The target is a toxin, or possibly one domain of it: MGIRWTASAAKHGVDREDALNAILHQIYHVEQFDEPRVDPGTRPDLFIGPARDGLRILEVMAVITPPSDLLIFHVMEARQKILDIAERETEK

The starting binder is an antibody Fv: VH: QVQLVQSGAEVKKPGSSVKVSCKASGYTYPFQTISWVRQAPGQGLEWIGGINLFFGIPNYNAKFQGRVTITVDKSTTTAYMELSSLRSEDTAVYFCARFATLTRRSKMDVWGQGTTVTVSS VL: DIQMTQSPSSLSASVGDRVTITCKASQSIYSFLAWYQQKPGKAPKFLIYAAKKLASGVPDRFSGSGSGTDFTLTISSLQPEDFATYFCQQRASTSLTFGQGTKLEIK

Structure prediction before any mutation:
Amino acid sequence: MGIRWTASAAKHGVDREDALNAILHQIYHVEQFDEPRVDPGTRPDLFIGPARDGLRILEVMAVITPPSDLLIFHVMEARQKILDIAERETEK
Amino acid sequence: QVQLVQSGAEVKKPGSSVKVSCKASGYTYPFQTISWVRQAPGQGLEWIGGINLFFGIPNYNAKFQGRVTITVDKSTTTAYMELSSLRSEDTAVYFCARFATLTRRSKMDVWGQGTTVTVSS
Amino acid sequence: DIQMTQSPSSLSASVGDRVTITCKASQSIYSFLAWYQQKPGKAPKFLIYAAKKLASGVPDRFSGSGSGTDFTLTISSLQPEDFATYFCQQRASTSLTFGQGTKLEIK
């Protein structure tokens, strides 16, 4: 059981604690959000939630592997296109 | 499908502690948070705190920091809220809730039935 | 903490009236606001999320609007079952704060 991070998760300079805060206090969660980014074909989830300061909204993408592994590969301030997708998923 | 069932009513004296349980059934998604909200007679809703089921990390309203402890037993999928140094002002109905995360699995809030805690001398 | 202030604290209205309740946040919460209805002795009922979207099973006479700091719940034609207390809740930060409530009573 563990939380792992790829090098790409650090690309946009968001602290790991802020990414975890966004997951803990998620506003949106879209399961199997996108095409597989990591072999062997597991679709990633999207989390939208606040950073610790409450001023930034973050997008966090992770692969969830049973029984309880989480691989975070993307973290940045939420882009409008991603927020639009998350909102569309809540309308279904 | 998901249900939250709380422990029964409690009558307590000032200065004592109360521990309320909240058992989740039908629960299959580990990243959700169980939150605690109370409501004094004739009053509004007051968020106490919550705990993420996967991380086991609690978060507290600063008003209750130091008097409240929120824990989870993952083996039984049961959250607990313990409030210490009880005062008459703590008399309230205590709810647990899983707030919607706006996904296919949790588009709707799930609320427990409430647990009445009465603090009297 | 983000403070949520509702107006009015209470109001009296008749069946068929249009009712408007407001909620103000102490800082921007974007559109991350929920509305609840509560009847005595019951848990709150989830009405509206994301400021304007109806929860499942909620009649379309309920609507929400607003973003940033100013939000409104409207009941277009009040029904007997709508007499209750209404709460807003912000969901934009780590602390999930409620407004103080608005009690809607029959005139």
């Amino acid at each position: 059981m563990g939380i792992r991070w790829t090098a790409s998760a650090a690309k946009h300079g968001v602290d790991r604690e802020d990414a975890l805060n966004a997951i803990l206090h998620q506003i949106y969660h879209v399961e199997q959000f996108d095409e597989p980014r990591v072999d062997p074909g597991t679709r990633p989830d999207l989390f939208i939630g606040p950073a610790r300061d409450g001023l930034r909204i973050l997008e966090v993408m992770a692969v969830i592997t049973p029984p309880s592994d989480l691989l975070i590969f993307h973290v940045m301030e939420a882009r409008q296109k991603i927020l639009d997708i998350a909102e569309r998923e809540t309308e279904k | 499908q998901v249900q939250l069932v709380q422990s029964g009513a409690e009558v307590k004296k000032p200065g004592s502690s109360v521990k309320v349980s909240c058992k989740a059934s039908g629960y299959t998604y580990p990243f959700q948070t169980i939150s605690w909200v109370r409501q004094a007679p004739g009053q509004g809703l007051e968020w106490i705190g919550g705990i993420n089921l996967f991380f086991g990390i609690p978060n507290y309203n600063a008003k209750f920091q130091g008097r409240v402890t929120i824990t989870v037993d993952k083996s039984t999928t049961t959250a607990y809220m313990e409030l210490s140094s009880l005062r008459s002002e703590d008399t309230a109905v205590y709810f647990c809730a899983r707030f919607a995360t706006l996904t296919r699995r949790s588009k709707m809030d799930v609320w427990g039935q409430g647990t009445t805690v009465t603090v009297s001398s | 903490d983000i403070q949520m202030t509702q107006s009015p604290s209470s109001l009296s209205a008749s069946v068929g009236d249009r009712v408007t309740i407001t909620c103000k946040a102490s800082q921007s919460i974007y559109s991350f606001l929920a509305w609840y209805q509560q009847k005595p002795g019951k848990a709150p009922k989830f009405l509206i999320y994301a400021a304007k979207k109806l929860a499942s099973g909620v009649p379309d006479r309920f609507s929400g609007s607003g973003s940033g700091t100013d939000f409104t719940l409207t009941i277009s034609s009040l029904q007997p079952e709508d007499f209750a207390t209404y709460f807003c809740q912000q969901r934009a930060s780590t602390s999930l704060t409620f407004g103080q409530g608005t009690k809607l009573e029959i005139k």

The site centers on a target helix carrying Leu24 and His25 and the strand that follows, Ile27 to His29. Nearby lie the hydrophobic Ile57 and Leu70 and the acidic Glu31, Glu87 and Glu91. Binder residues are marked heavy or light, and all others belong to the target. Numbering is sequential along each chain.

Every structure and binding outcome here comes from a predictive model, and none has been measured. Each step edits the best design so far, called the parent sequence, and is judged against it.

Step 1 is heavy N52G/T101R/T103Q, replacing residues that rest against Leu24, Gln26 and His29, respectively. Computed binding goes down, and the edits are dropped. The variant cannot be placed reliably on the target, so the extra flexibility of glycine and the longer CDR-H3 side chains all remain possible causes.

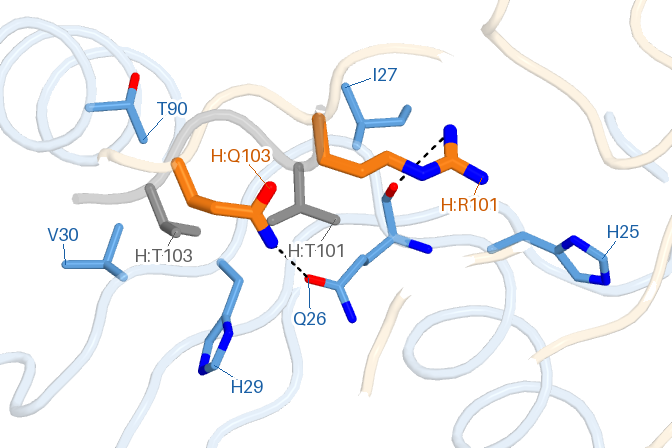
Heavy T101R/T103Q near target Gln26, Ile27 and His29, with old side chains gray, new ones orange and target residues blue. Dashes in these pictures mark polar contacts in a single prediction; the discussion ignores those that don't recur across predictions.

Step 2 combines heavy T103Q with light Y30A/T94Q. Heavy Thr103 touches His29, light Tyr30 meets Ile57 and hydrogen-bonds to the Leu55 backbone, and light Thr94 bonds to Asn21 while touching His25. The set is predicted to be deleterious. No dependable binding geometry emerges. Stripping an aromatic ring from Ile57 could be costly, but that edit is not tested alone.

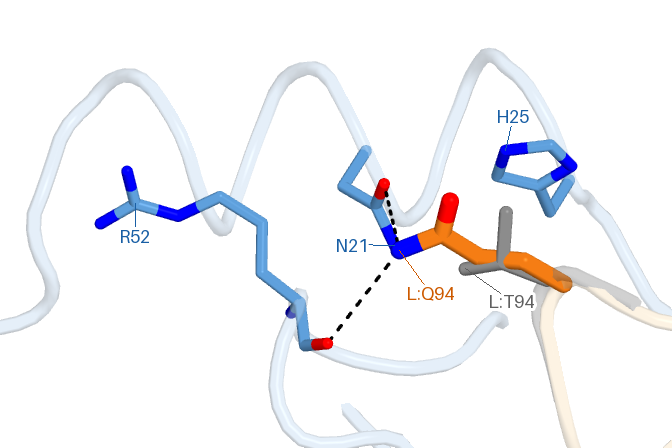
Light T94Q beside target Asn21, His25 and Arg52.

In step 3, heavy R105H replaces an arginine that lies against Glu31 and forms a salt bridge with it. The edit is predicted to be neutral, and the parent sequence stays. Histidine hydrogen-bonds to the same glutamate, which suggests that a suitable polar contact can stand in for the charge pair.

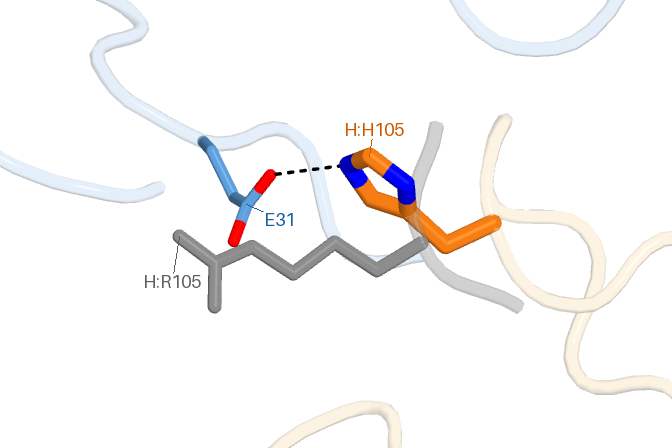
Heavy R105H beside target Glu31.

Step 4 makes heavy F54L/T101Y and light K53H. Heavy Phe54 contacts Met1 and Ser68, heavy Thr101 contacts Gln26, and light Lys53 forms salt bridges with Glu87 and Glu91. Predicted affinity rises, and the variant becomes the parent sequence.

The new heavy residues keep the same partners, while light His53 lies against both glutamates and hydrogen-bonds to them. Heavy Phe55 loses Ile23, but heavy Leu102 gains main-chain hydrogen bonds to the backbone of Ile27 and His29. This strand-like pairing of CDR-H3 may explain the gain, though no single edit can be credited.

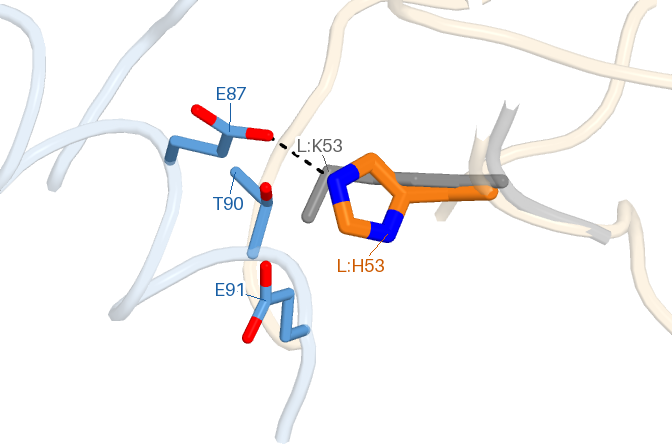
Light K53H near target Glu87, Thr90 and Glu91.

Step 5, heavy K107Y, changes a CDR-H3 lysine that runs along Thr90 and Glu91 and hydrogen-bonds to the Thr90 backbone. It is expected to hurt badly. The model finds no convincing placement for the variant. Lysine's slender, flexible chain probably reaches the backbone in a way that a rigid ring cannot.

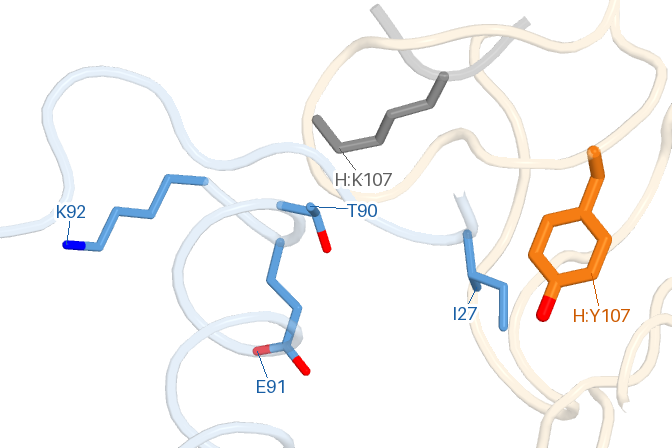
Heavy K107Y laid onto the earlier design's pose, near target Ile27, Thr90, Glu91 and Lys92.

Step 6 is heavy P30I/N59H/R104N. The proline grazes Pro67, the asparagine touches His25, and the arginine forms a salt bridge with Glu89 while lying against the like-charged Lys92. The combination is computed to be unfavorable. Heavy Ile30 and heavy His59 keep the old contacts, whereas heavy Asn104 bonds to the Glu31 backbone instead. Losing the salt bridge may outweigh any relief from charge repulsion, although the other edits could contribute.

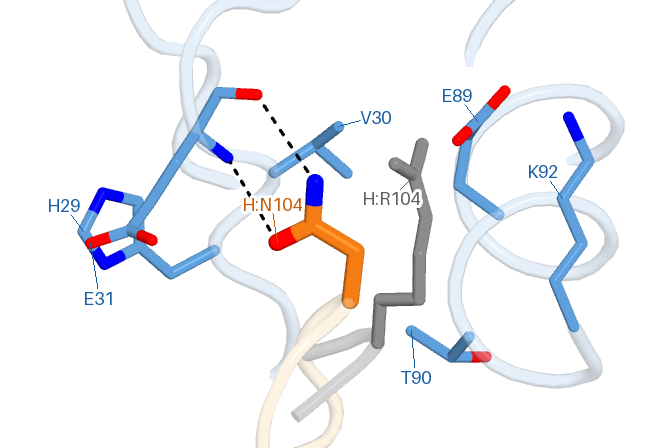
Heavy R104N among target Glu31, Glu89 and Lys92.

Step 7 joins heavy P30T to light Y49F/R91S. Heavy Pro30 only brushes Pro67, light Arg91 only brushes Ile27, and the framework residue light Tyr49 has no consistent target partner in this parent sequence. Predicted affinity falls steeply. The resulting complex is too uncertain to read, and the sparse original contacts do not explain the loss. These residues might support loop shape or the pairing of the chains.

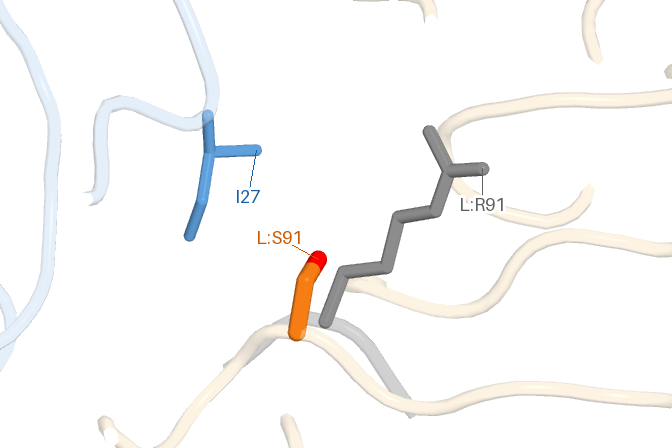
Light R91S beside target Ile27.

Step 8 makes light A92L in CDR-L3, where alanine sits just within reach of Ile27, Pro50 and Ile57. Computed binding goes down. Leucine does make firmer contact with Ile57, so the contacts offer no clear explanation. There may be too little room for a larger side chain without shifting the loop.

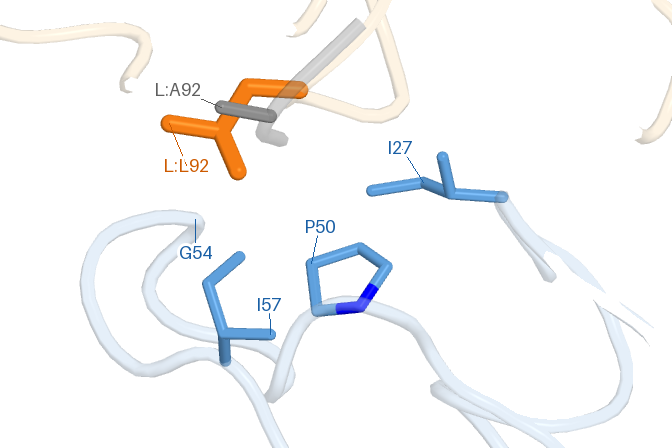
Light A92L near target Ile27, Pro50, Gly54 and Ile57.

Step 9 is heavy T33W/F55V/K107Q. The threonine hydrogen-bonds to the Leu24 backbone, the phenylalanine covers Ile3, Leu20 and Leu24, and the lysine engages Thr90 and Glu91. Together the edits are predicted to be strongly deleterious, and they leave no trustworthy pose. Added bulk in CDR-H1, reduced hydrophobic cover from CDR-H2 and loss of the lysine are all plausible causes.

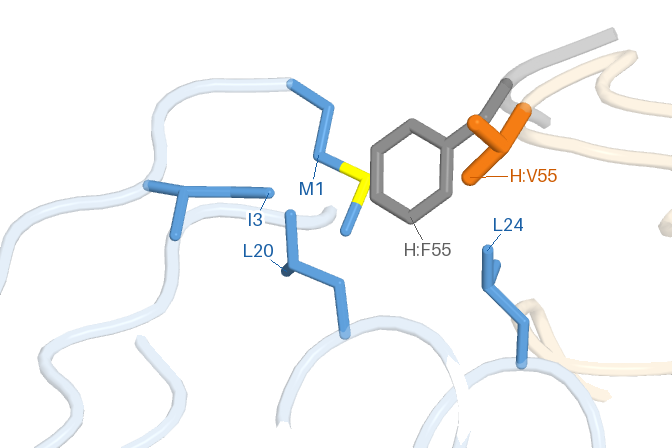
Heavy F55V near target Met1, Ile3, Leu20 and Leu24.

Step 10, heavy T33R, changes only the threonine bonded to the Leu24 backbone. This edit is expected to help and is carried forward. Arginine lies against His25 and hydrogen-bonds to it, and heavy Arg104 gains a bond to the Glu89 backbone. Meanwhile heavy Leu54 loses its packing with Ser68, as does heavy Leu102 with Thr90. The benefit probably comes from a long, flexible, polar side chain reaching His25.

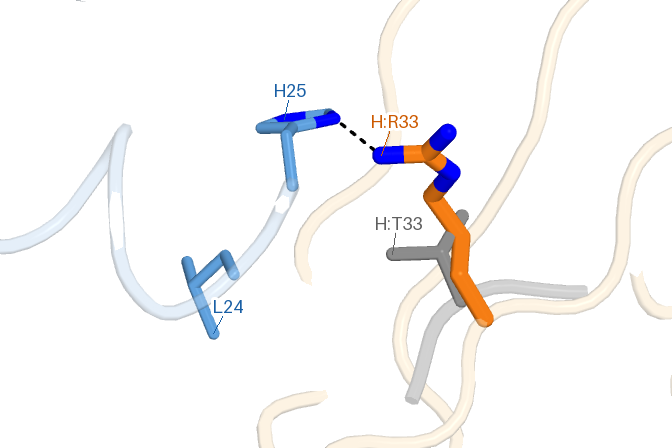
Heavy T33R beside target Leu24 and His25.

In step 11, heavy R105Y replaces the salt-bridge partner of Glu31. Predicted affinity falls. Tyrosine rests against the glutamate without a polar bond, and heavy Leu102 loses its backbone link to Ile27. Since histidine bonds to Glu31 and is tolerated, this position seems to need a polar interaction more than simple contact.

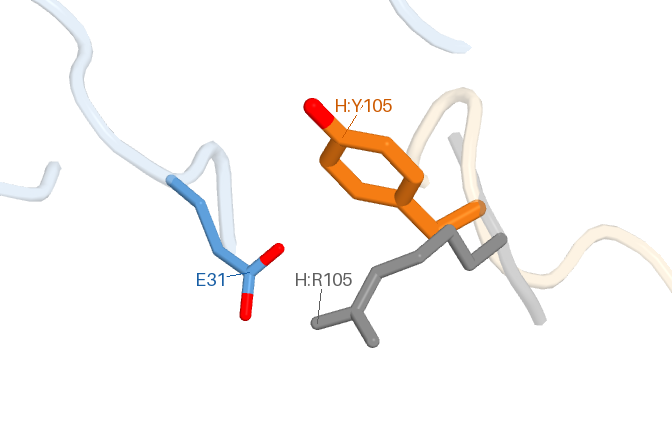
Heavy R105Y beside target Glu31.

Step 12 is heavy S106N, at a CDR-H3 position with no stable contact to the target. Computed binding goes up, and the edit joins the parent sequence. Asparagine has no stable contact either. Heavy Arg104 loses both its bond to the Glu89 backbone and its closeness to the positive Lys92. An indirect effect on the loop is possible, but the contacts do not settle the cause.

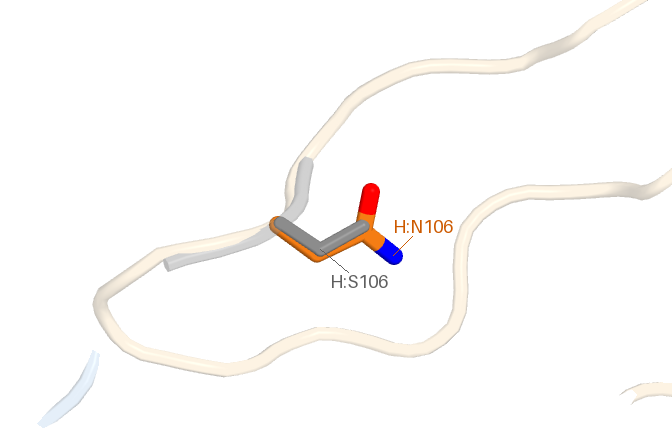
Heavy S106N, with no target residue close enough to be drawn.

Step 13 makes heavy R33T/L54M/Y101V, where arginine touches His25, leucine skims Ser68 and tyrosine lies on Gln26. The set is expected to hurt and is not kept. Threonine recovers its bond to the Leu24 backbone, methionine contacts Met1 and Ser68, and valine stays on Gln26. Reversing the helpful arginine edit is a likely contributor, although the other edits cannot be cleared.

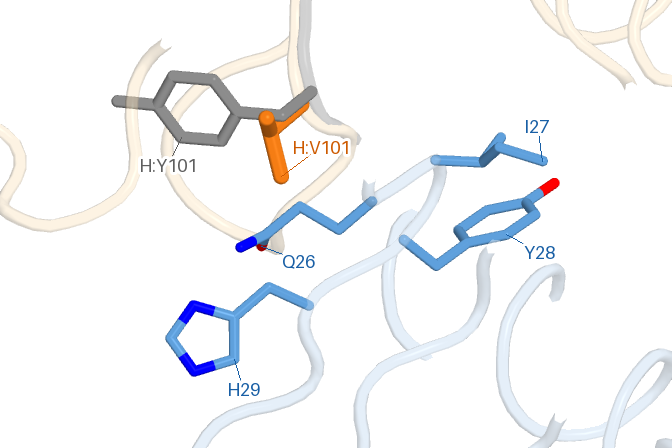
Heavy Y101V near target Gln26, Ile27, Tyr28 and His29.

Step 14 combines heavy N59T with light F32V/A92I. Heavy Asn59 touches His25, light Phe32 nestles among Ile27, Tyr28 and Ile57, and light Ala92 sits at the edge of that patch. The result is computed to be highly unfavorable. Heavy Thr59 keeps His25 and light Ile92 reaches Ile57, but light Val32 retains only Ile27. Hydrogen bonds that the parent sequence makes from light Gln27 to the Gly54 backbone and from light Tyr49 to Glu91 also disappear. Lost aromatic cover may compound the cost of enlarging light Ala92.

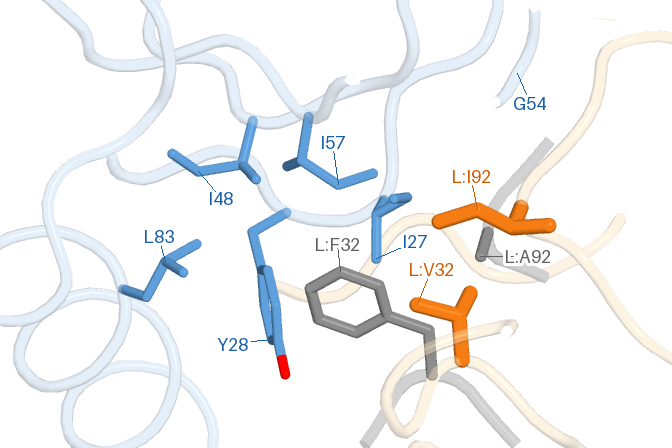
Light F32V/A92I near target Ile27, Tyr28, Gly54 and Ile57.

Step 15 is heavy R33W with light R91F/T94I. Heavy Arg33 and light Thr94 both contact His25, and light Arg91 grazes Ile27. Computed binding goes down sharply, and the model cannot settle on an arrangement for the complex. Each edit trades a polar side chain for a hydrophobic one, which may suit the surroundings of His25 poorly, but their effects cannot be separated.

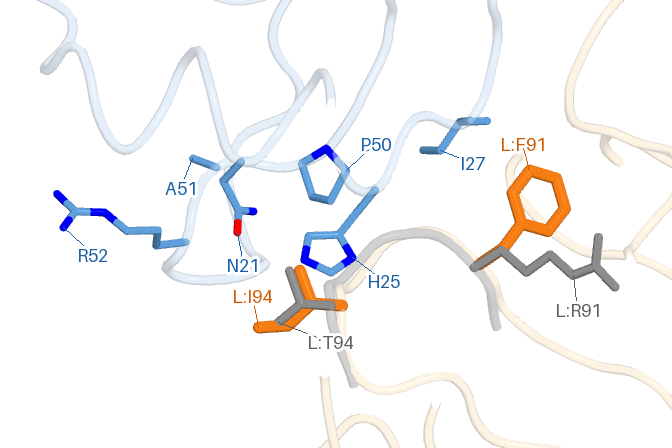
Light R91F/T94I near target Asn21, His25, Ile27 and Arg52.

In step 16, heavy L102Y replaces the leucine that leans on Tyr28 while its backbone pairs with Ile27 and His29. The edit is predicted to be very deleterious. Tyrosine touches Ile27, Tyr28 and Thr90, yet the backbone bond to His29 is gone and light Tyr49 loses Glu91. The larger ring appears to gain side-chain contact at the expense of the strand pairing.

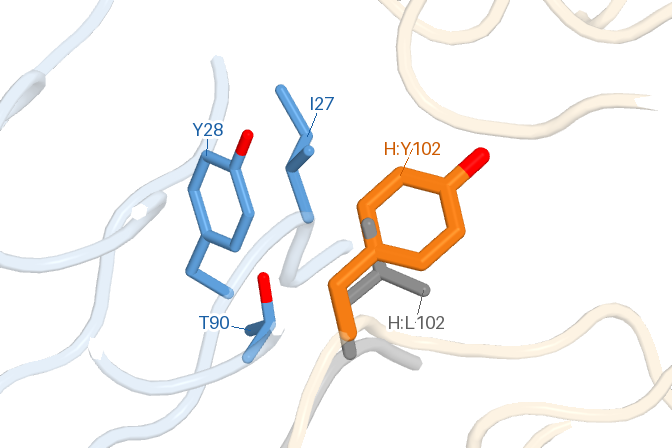
Heavy L102Y among target Ile27, Tyr28 and Thr90.

Step 17, light T94L, alters the CDR-L3 threonine resting on His25. Predicted affinity falls a long way. Leucine keeps His25 and adds Arg52, but hydrogen bonds vanish between heavy Tyr29 and Gln26, light Gln27 and Gly54, and light Tyr49 and Glu91. Extra bulk here may shift the whole Fv, an inference consistent with the losses in sets containing glutamine or isoleucine at this position.

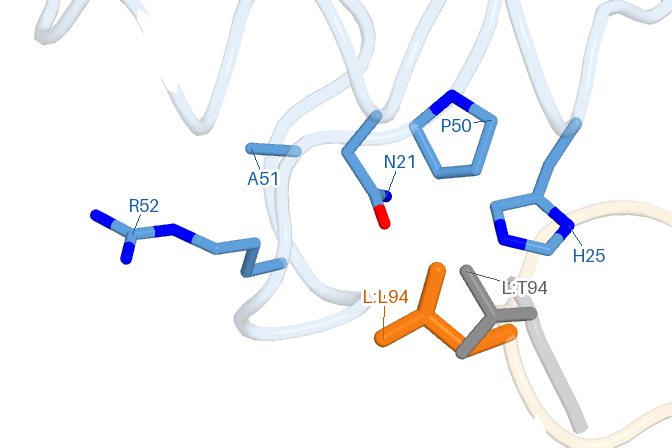
Light T94L near target Asn21, His25 and Arg52.

Step 18 applies heavy K107Y to the current parent sequence, in which the lysine touches Thr90 and bonds to its backbone. The edit is computed to be strongly unfavorable, as in step 5. Tyrosine turns to Ile27 and hydrogen-bonds to Tyr28, while heavy Leu102 loses both its Tyr28 contact and its backbone pairing. The ring seems to compete with that leucine for the target strand.

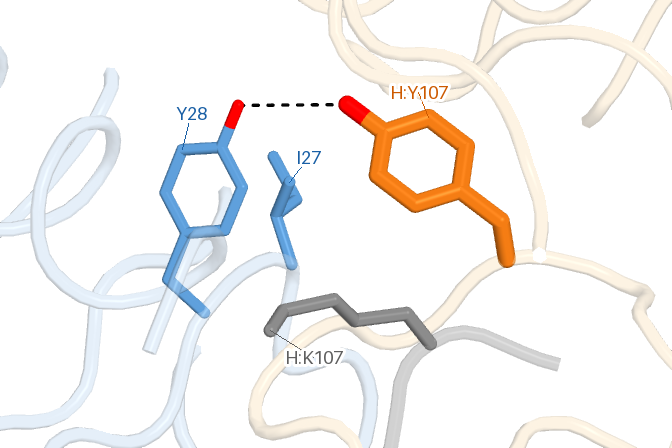
Heavy K107Y near target Ile27 and Tyr28, with the old binder laid onto the new pose.

The best design overall comes from step 12. It carries heavy T33R/F54L/T101Y/S106N and light K53H, and its predicted binding is far better than that of the starting Fv.

Its sequence is: VH: QVQLVQSGAEVKKPGSSVKVSCKASGYTYPFQRISWVRQAPGQGLEWIGGINLLFGIPNYNAKFQGRVTITVDKSTTTAYMELSSLRSEDTAVYFCARFAYLTRRNKMDVWGQGTTVTVSS VL: DIQMTQSPSSLSASVGDRVTITCKASQSIYSFLAWYQQKPGKAPKFLIYAAKHLASGVPDRFSGSGSGTDFTLTISSLQPEDFATYFCQQRASTSLTFGQGTKLEIK

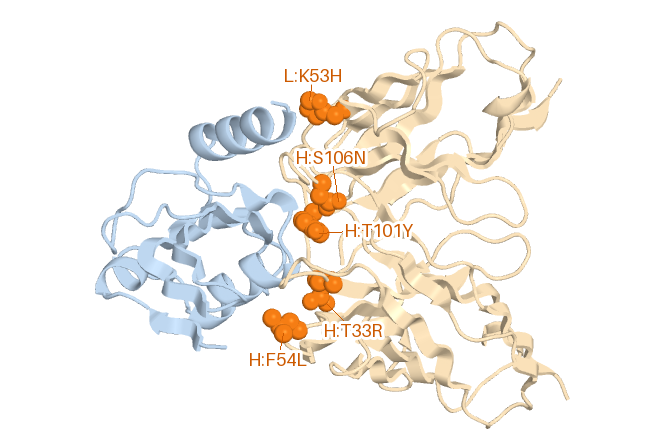
The final complex, with the target pale blue, the binder pale orange and side chains that differ from the start as orange spheres.

The predictions favor a binder whose CDR-H3 pairs with the target backbone at Ile27 and His29, with heavy Leu102 against Tyr28 and the flexible heavy Lys107 reaching the Thr90 backbone. Glu31 is best met by a polar partner at heavy position 105, either arginine or histidine. Around His25, they favor a long arginine at heavy position 33 and a compact threonine at light position 94. Asparagine is preferred to serine at heavy position 106, despite making no steady contact.

Evidence from combined edits is less direct, but it supports an aromatic light Phe32 over Ile27, Tyr28 and Ile57. It also supports keeping heavy Leu54, heavy Tyr101 and light His53 as a set, with the tyrosine on Gln26 and the histidine facing Glu87 and Glu91.

The predictions disfavor tyrosine at heavy positions 102, 105 and 107, and larger hydrophobic side chains at light positions 92 and 94. On this target, added side-chain contact is not expected to repay a disturbance of the backbone pairing or the surrounding hydrogen bonds.